The target is an LGFP repeat-containing protein from Rhodococcus.

Target sequence (residues cited without a prefix): MSVEGAVNSSETYAGLEVFECQFERFALEHPWIGRRTGDLMLAPRGGGLLEFQHATVFALPDGGAHEVHGEILAWYLAHGGPSGTLGYPLSNEKRTPTGHGRYNSFEGGTVGWLPGVGAFLMG

Starting antibody Fv (heavy chain H:, light chain L:, each numbered sequentially): VH: QVQLVQSGAEVKKPGASVKVSCKAFGYTFTSYYMHWVRQAPGQGLEWVGWIYPGNGDTNYAQKFQGRVTMTRDTSISTAYMELSRLRSDDTAVYYCARFPAGPDSNGIWGQGTMVTVSS VL: DIQMTQSPSSVSASVGDRVTIACRASESVENYLNWYQQRPGKAPQLLIYAADNLESGVPSRFSGSGSGTDFTLTINSLQPEDFATYYCQQLFSDSHTFGGGTKLEIK

The two are predicted to dock like this:
Amino acid sequence: MSVEGAVNSSETYAGLEVFECQFERFALEHPWIGRRTGDLMLAPRGGGLLEFQHATVFALPDGGAHEVHGEILAWYLAHGGPSGTLGYPLSNEKRTPTGHGRYNSFEGGTVGWLPGVGAFLMG
Amino acid sequence: QVQLVQSGAEVKKPGASVKVSCKAFGYTFTSYYMHWVRQAPGQGLEWVGWIYPGNGDTNYAQKFQGRVTMTRDTSISTAYMELSRLRSDDTAVYYCARFPAGPDSNGIWGQGTMVTVSS
Amino acid sequence: DIQMTQSPSSVSASVGDRVTIACRASESVENYLNWYQQRPGKAPQLLIYAADNLESGVPSRFSGSGSGTDFTLTINSLQPEDFATYYCQQLFSDSHTFGGGTKLEIK
């Protein structure tokens, strides 16, 4: 008889269930991202991510869930994603004040997007 | 080695068309916008338009609407710019380029293609 | 299309001088403005991106400033190799228009 699963499995399942619930709620609030396309994945620093048809959603424990999509997502993943110098997203994708561009804020900086430029590190 | 290599010089008569090629090396061609810029002899730089090779989307300067067509062949990592109904003031060096906007971007220009339009 | 106006169209200066080149946009381009140097017979080369960021390998005597509609390129202590034409370019709108250029001649 093993209790190993009771301590580690309960904490792991509780953490996974919290992320599952958090990401499912995020998807309900943002129906444009579509249906999930994979399993919940654990990521550095105890975080998680979940892929959807039109975005990937990321969260730290006790942090908010935020989506990244399109060319910014491609750029972000190519530069290490949550394991890279940017760390986790701190915002959903936003429009610049004039509406000409897009950006996501991250722990380590901001990734922007402009027509004719594509995604790039802003600072 | 990121590099853009353009086709050779062209001599055309007014009313003809010209198609300039730009072959990309050393990077993922479909992931970066490609721009075309021209420069008439002794004159400044003039933006012609861009193409996004990943999906073929284009945007042209108003001055060139209806006369320019930008295409690409992703199988050979090559962008094309075709300018029709040529006139003498289309005589210029035509460049393909990538434009940087941040610290991790690499700007690169092709060597230029001289297009001469004369009667 | 956003119109970019450079001034002056040409300038003569001596080695060691401080030279300032202005670029004005017809509407705000925020900080999405690049500066290029073009030597005769060569393709342009990037000097400054995002208004005030020096491209890798560009000498520190070059600097950029401004935001919105008014931008400046400054060359401190002009060198003989700085003979060139300088262009600003906005990347804010879908059309990535250039200024008319400033030709720098050394007396």
């Amino acid at each position: 008889m093993s209790v190993e699963g009771a301590v580690n499995s309960s904490e792991t399942y509780a953490g996974l269930e919290v992320f599952e619930c958090q990401f499912e709620r995020f998807a309900l609030e943002h129906p444009w991202i579509g249906r999930r396309t994979g399993d919940l994945m654990l990521a550095p620093r105890g975080g998680g991510l979940l892929e959807f048809q039109h975005a990937t959603v990321f969260a730290l424990p006790d942090g908010g869930a935020h989506e990244v999509h399109g060319e910014i997502l491609a750029w972000y993943l190519a530069h290490g994603g949550p394991s890279g110098t940017l760390g986790y997203p701190l915002s959903n994708e936003k429009r610049t004040p004039t509406g000409h561009g897009r950006y996501n804020s991250f722990e380590g900086g901001t990734v922007g997007w402009l027509p004719g430029v594509g995604a790039f590190l802003m600072g | 080695q990121v590099q853009l290599v353009q086709s050779g010089a062209e001599v055309k008569k007014p009313g003809a068309s010209v198609k300039v090629s730009c072959k990309a090396f050393g990077y993922t061609f479909t992931s970066y916008y490609m721009h075309w810029v021209r420069q008439a002899p002794g004159q400044g730089l003039e933006w012609v338009g861009w193409i996004y090779p990943g999906n073929g989307d284009t945007n042209y300067a108003q001055k060139f609407q209806g006369r320019v067509t930008m295409t690409r062949d992703t199988s050979i990592s090559t962008a094309y710019m075709e300018l029709s109904r040529l006139r003498s003031d289309d005589t210029a060096v035509y460049y393909c380029a990538r434009f940087p906007a941040g610290p991790d971007s690499n700007g690169i220009w092709g060597q230029g293609t001289m297009v001469t339009v004369s009667s | 299309d956003i119109q970019m106006t450079q001034s002056p169209s040409s300038v003569s200066a001596s080695v060691g001088d401080r030279v300032t080149i202005a670029c004005r946009a017809s509407e705000s381009v925020e900080n999405y403005l690049n500066w290029y140097q073009q030597r005769p017979g060569k393709a342009p080369q990037l000097l400054i991106y995002a208004a005030d960021n020096l491209e890798s390998g560009v000498p520190s005597r070059f600097s950029g400033s401004g935001s919105g509609t008014d931008f400046t390129l400054t060359i401190n202590s002009l060198q003989p190799e700085d003979f060139a034409t300088y262009y600003c370019q906005q990347l804010f709108s879908d059309s990535h228009t250039f200024g008319g250029g400033t030709k720098l001649e050394i007396k």

Every structure and effect on binding described here comes from computation, not from experiment.

## Step 1

Problem: True or false: the H:Y33->E variant is predicted to bind less tightly than its parent, the starting design.

Solution: True, so the parent stays. H:Y33 lies against G116, V117 and G118, whereas the glutamate variant cannot be placed reliably. A flat ring probably suits this glycine-rich stretch better than a charge does.

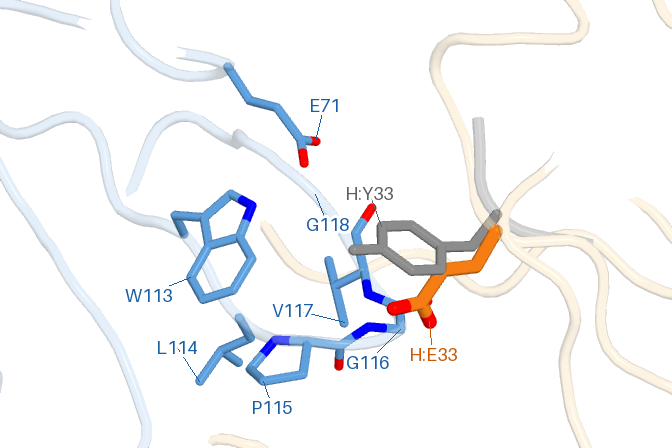
H:Y33->E overlaid on the parent's pose near G116, V117 and G118, with the old side chain gray, the new one orange and target residues blue. Here and below, any dashes link polar atoms that lie close in one sampled model; some don't hold up in repeat predictions, and the text doesn't count them.

## Step 2

Problem: Does H:G102->I enhance predicted binding?

Solution: No, it reduces it and is dropped. H:G102 only grazes F120 and L121, and the variant's pose is uncertain. Isoleucine may be too bulky, or the loop may need glycine's flexibility.

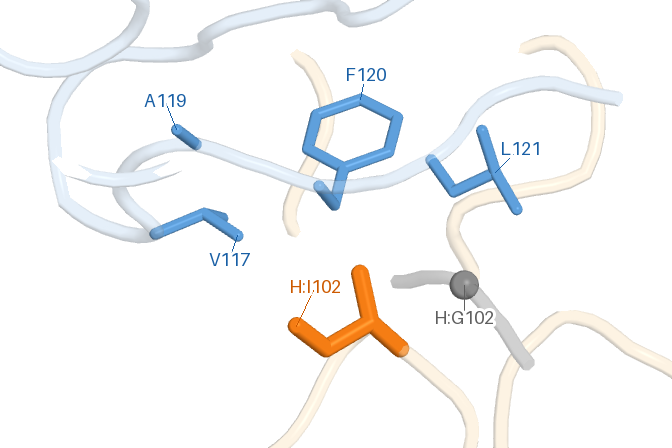
H:G102->I beside target residues F120 and L121.

## Step 3

Problem: Is the antibody expected to bind worse than the parent after H:A101->T?

Solution: Yes, so alanine stays. H:A101 rests on V117 and F120, while threonine yields no dependable pose. Its hydroxyl may be poorly suited to this nonpolar patch.

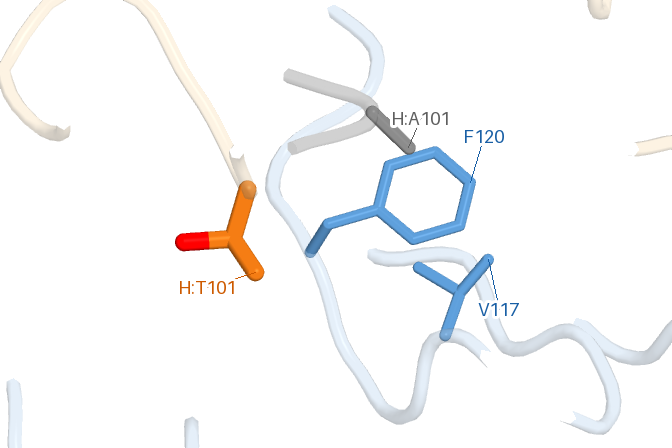
H:A101->T overlaid on the parent's pose, with target residues V117 and F120.

## Step 4

Problem: Does the variant with H:A101->L and L:F92->I show enhanced predicted affinity?

Solution: Yes, and it becomes the parent. Both positions keep their partners: V117 and F120 for H:L101, T98 and H100 for L:I92. Elsewhere, L:E30 gains contact with T98, while H:D104 loses its packing against W75 and its hydrogen bond to the L121 backbone. Leucine plausibly fills the nonpolar patch better, but neither substitution can be credited alone.

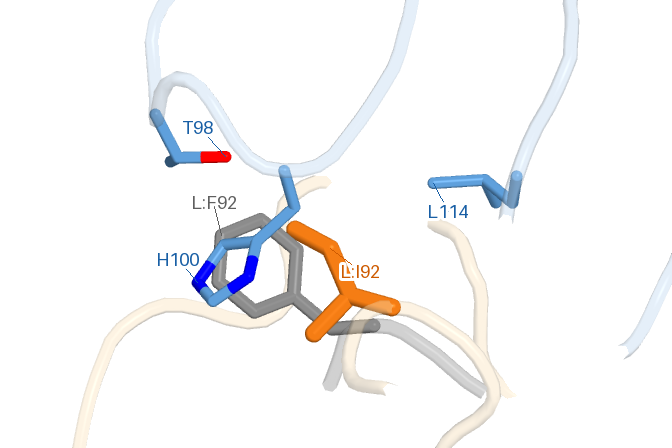
L:F92->I beside target residues T98, H100 and L114.

## Step 5

Problem: Does L:S93->K do anything to modelled binding?

Solution: Not really, and it is not kept. Serine skims H100 and P115; lysine settles against H100, while L:H96 loses its packing against G116. The gain and loss may cancel.

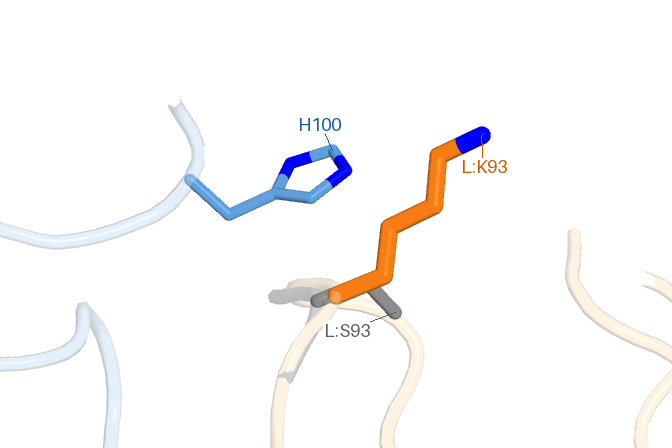
L:S93->K beside target residue H100.

## Step 6

Problem: True or false: H:P103->L with L:Y32->K loosens predicted binding.

Solution: False; it is roughly equal, and the parent stays. H:L103 meets L121 as proline does. L:K32 keeps tyrosine's contacts with L114 and F120, probably through its long hydrocarbon stem, but loses M122. Either substitution could mask an effect of the other.

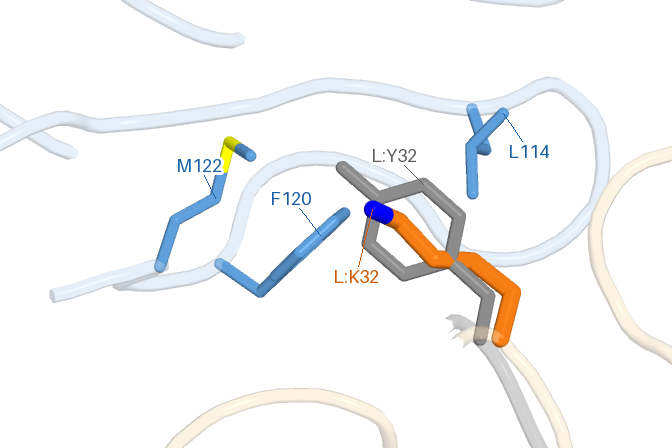
L:Y32->K beside target residues L114, F120 and M122.

## Step 7

Problem: Does H:D104->M enhance computed binding?

Solution: No, it is about the same, so aspartate stays. A hydrogen bond to H79 gives way to packing against that residue, apparently an even trade.

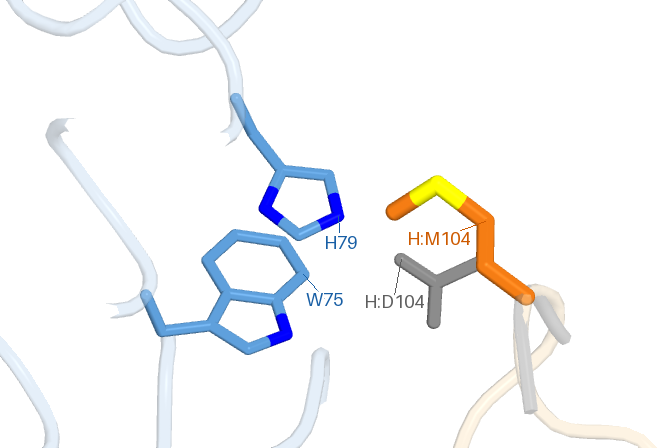
H:D104->M beside target residues W75 and H79.

## Step 8

Problem: Is the antibody predicted to be a worse binder after H:Y33->G?

Solution: Yes, and the parent stays. The ring covering G116, V117 and G118 is gone, and no reliable pose emerges. Since glutamate also loses here, the ring itself probably matters.

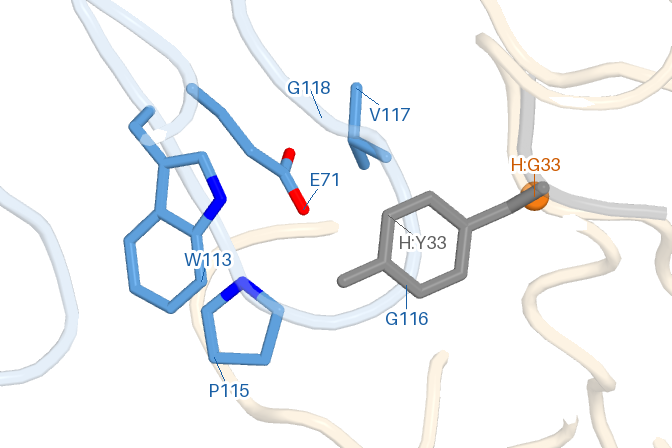
H:Y33->G beside target residues G116, V117 and G118.

## Step 9

Problem: Does the H:Y52->N variant show enhanced modelled affinity over the parent?

Solution: Yes, and it is carried forward. Both side chains only brush E71, so the contacts do not explain the gain. A smaller polar residue may simply fit more easily beside that acid.

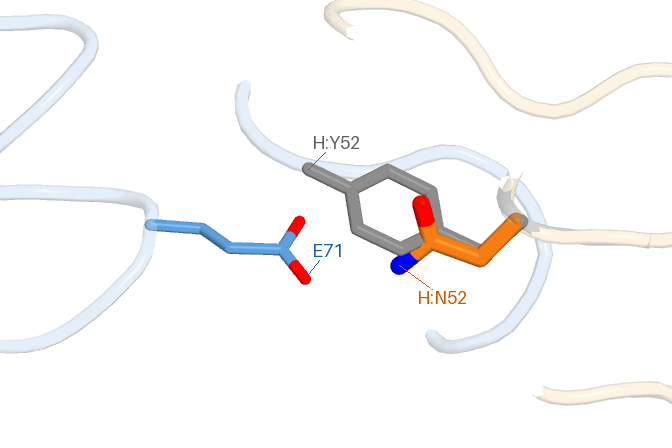
H:Y52->N beside target residue E71.

## Step 10

Problem: Does H:P100->A affect predicted binding at all?

Solution: Yes, it strengthens it, giving a new parent. Neither residue steadily contacts the target. However, H:D104 now packs against F120 and L121 and regains its hydrogen bond to the L121 backbone, while L:H96 loses packing against G116. Removing proline's constraint may let the heavy-chain loop seat better.

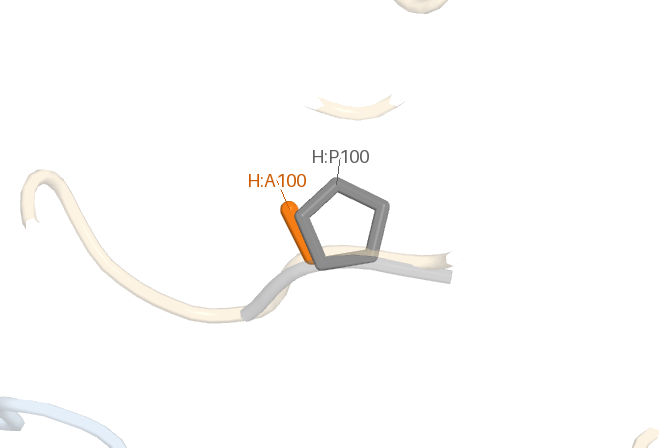
H:P100->A, with no target residue near enough to draw.

## Step 11

Problem: True or false: the variant with H:H35->L and H:L101->W is expected to bind less tightly.

Solution: True, by a wide margin, and it is discarded. H:H35 hydrogen-bonds to the G116 backbone, which leucine's side chain cannot do. H:W101 adds L114 to its V117 and F120 contacts, H:W50 gains P115 and L:H96 regains G116, but H:D104 loses W75 and F120. The missing hydrogen bonds, a loop displaced by tryptophan, or both could be responsible.

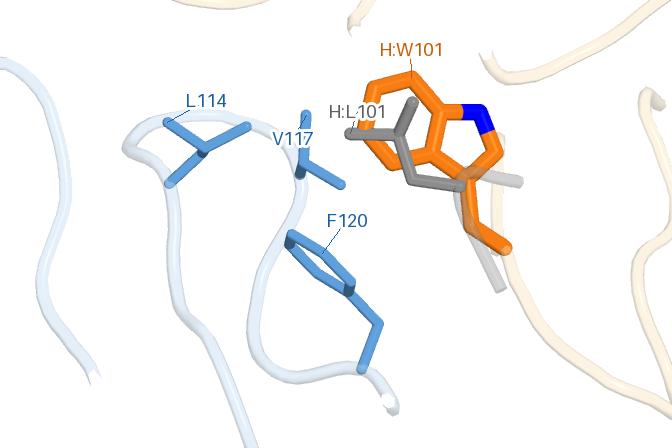
H:L101->W beside target residues L114, V117 and F120.

## Step 12

Problem: Does L:H96->L enhance predicted binding?

Solution: Yes, and the variant becomes the parent. Histidine's hydrogen bond to the P115 backbone disappears and leucine hardly reaches G116, but H:Y33 gains contact with P115. The benefit may be indirect, or leucine may cost less to bury than a polar ring.

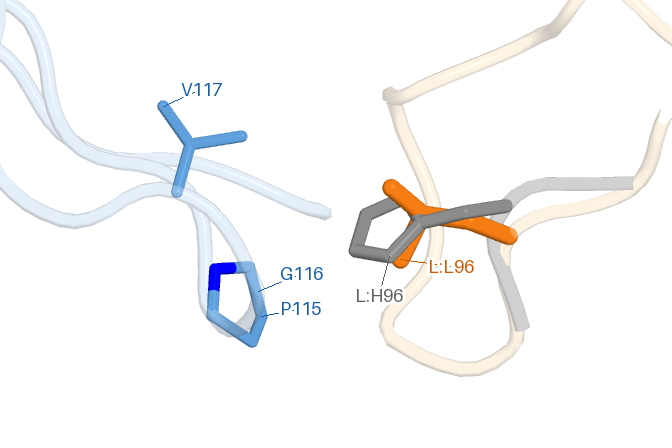
L:H96->L beside target residues P115, G116 and V117.

## Step 13

Problem: Is the antibody modelled as a worse binder after L:Y32->L?

Solution: Yes, far worse, so the parent stays. Tyrosine spans L114, F120 and M122, while leucine misses M122. H:P103 also loses L121, and H:D104 loses F120 and its bond to the L121 backbone. Lysine misses M122 too in the neutral pair of step 6, so this wider loosening may matter more.

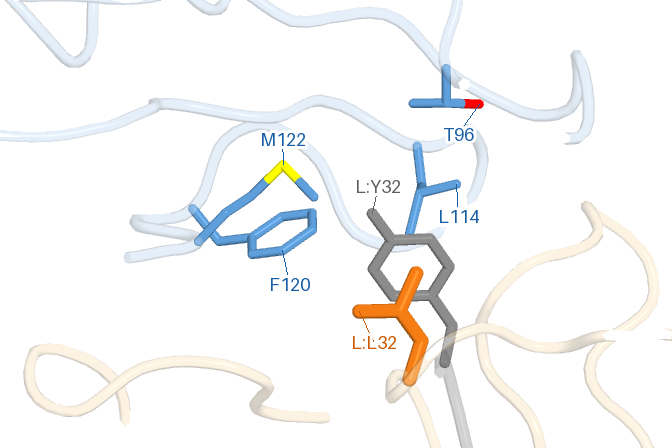
L:Y32->L beside target residues L114, F120 and M122.

## Step 14

Problem: Does the L:Y32->F variant show enhanced computed affinity?

Solution: Yes, and it is adopted. Phenylalanine retains L114, F120 and M122, a nonpolar surface that may favor a ring without a hydroxyl. The contacts alone do not explain the gain: H:Y33 loses P115, H:H35 loses packing against G116, and H:N52 loses a hydrogen bond it makes to E71 in the parent.

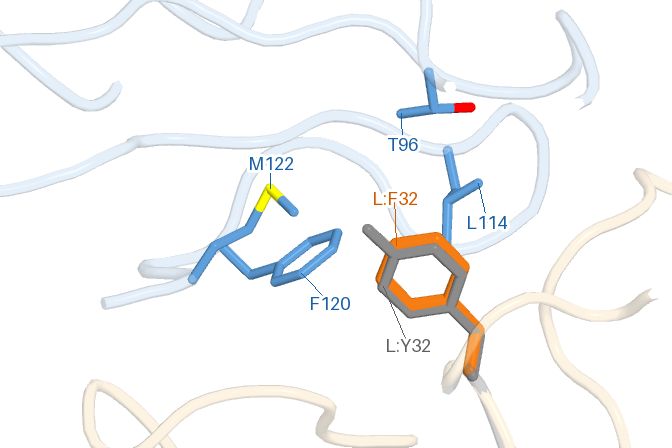
L:Y32->F beside target residues L114, F120 and M122.

## Step 15

Problem: Do L:E30->Y and L:D94->N together do anything to predicted binding?

Solution: Yes, they weaken it greatly and are dropped. L:E30 hydrogen-bonds to T96 and to both the side chain and backbone of T98; tyrosine merely leans on T98. L:N94 keeps little of aspartate's contact with P115. H:D104 also lets go of F120 and L121, although H:H35 regains packing against G116. Losing glutamate's bonds is a likely cause, but is not tested separately.

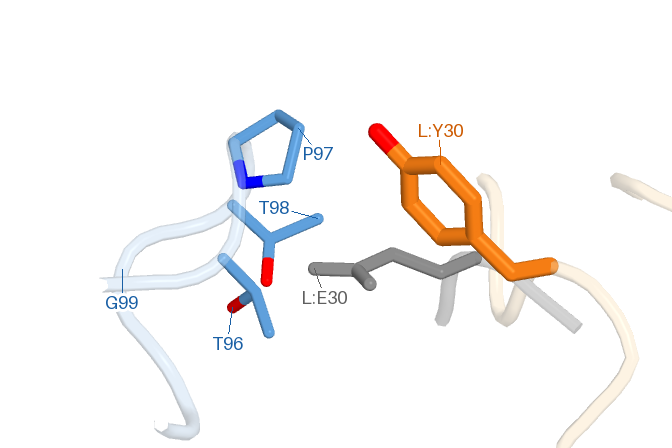
L:E30->Y beside target residues T96, P97 and T98.

## Step 16

Problem: True or false: H:P103->S with H:D104->L makes modelled binding less tight.

Solution: True, and the parent stays. Proline sits against L121, which serine scarcely reaches. H:L104 still contacts W75 and L121 but lacks aspartate's hydrogen bonds to them and its contact with F120. L:L96 gains packing against G116, apparently too little to compensate.

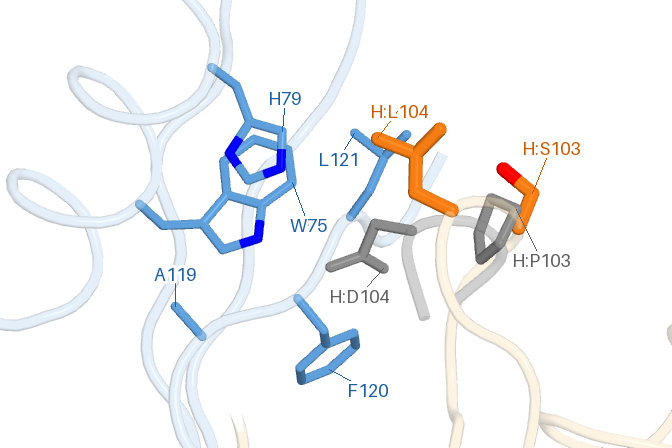
H:P103->S and H:D104->L beside target residues W75, F120 and L121.

## Step 17

Problem: Do H:L101->A and L:E30->F enhance predicted binding?

Solution: No, they reduce it sharply and are rejected. The variant has no trustworthy pose. Alanine presumably covers less of V117 and F120, and phenylalanine cannot reproduce glutamate's hydrogen bonds to T96 and T98. Each substitution's share of the loss is unknown.

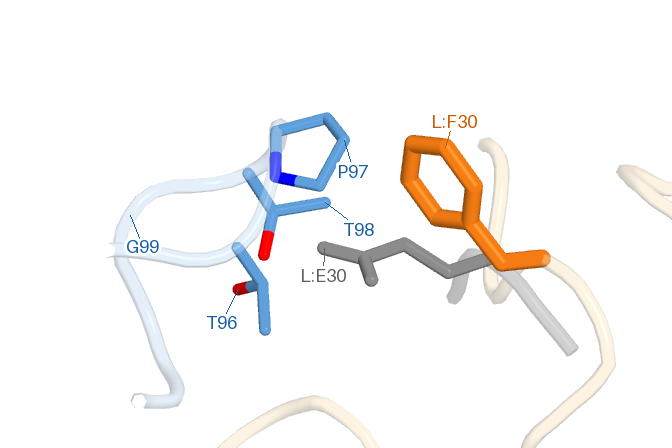
L:E30->F beside target residues T96, P97 and T98.

## What this target wants

The best design comes from step 14 and carries H:Y52->N, H:P100->A, H:A101->L, L:Y32->F, L:F92->I and L:H96->L. It is predicted to bind far better than the start, with a confidently modelled interface.

Final sequence: VH: QVQLVQSGAEVKKPGASVKVSCKAFGYTFTSYYMHWVRQAPGQGLEWVGWINPGNGDTNYAQKFQGRVTMTRDTSISTAYMELSRLRSDDTAVYYCARFALGPDSNGIWGQGTMVTVSS VL: DIQMTQSPSSVSASVGDRVTIACRASESVENFLNWYQQRPGKAPQLLIYAADNLESGVPSRFSGSGSGTDFTLTINSLQPEDFATYYCQQLISDSLTFGGGTKLEIK

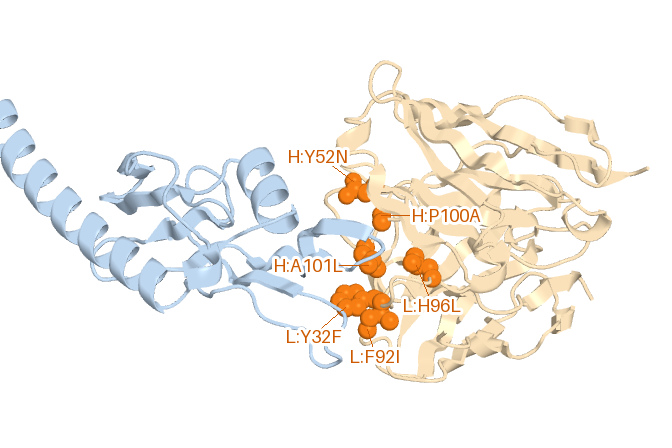
The final complex, with the target pale blue, the antibody pale orange and side chains that differ from the start as orange spheres.

The predictions favor rings and nonpolar side chains over the target's L114 to M122 stretch: H:Y33 on G116 to G118, H:L101 on V117 and F120, and L:F32 across L114, F120 and M122. H:W50, H:P103, L:L91, L:I92 and L:D94 supply further packing.

They also favor polar anchors, with hydrogen bonds from L:E30 to T96 and T98, H:H35 to the G116 backbone, H:Y33 to E71, and H:D104 to W75 and the L121 backbone, although methionine matches that aspartate in an earlier parent. H:N52, H:A100 and L:L96 help despite little direct contact.

The models argue against removing the H:Y33 ring, placing threonine at H:101, replacing H:G102 with isoleucine or putting leucine at L:32. They also disfavor trading the polar anchors for hydrophobic side chains, though that evidence comes only from paired substitutions.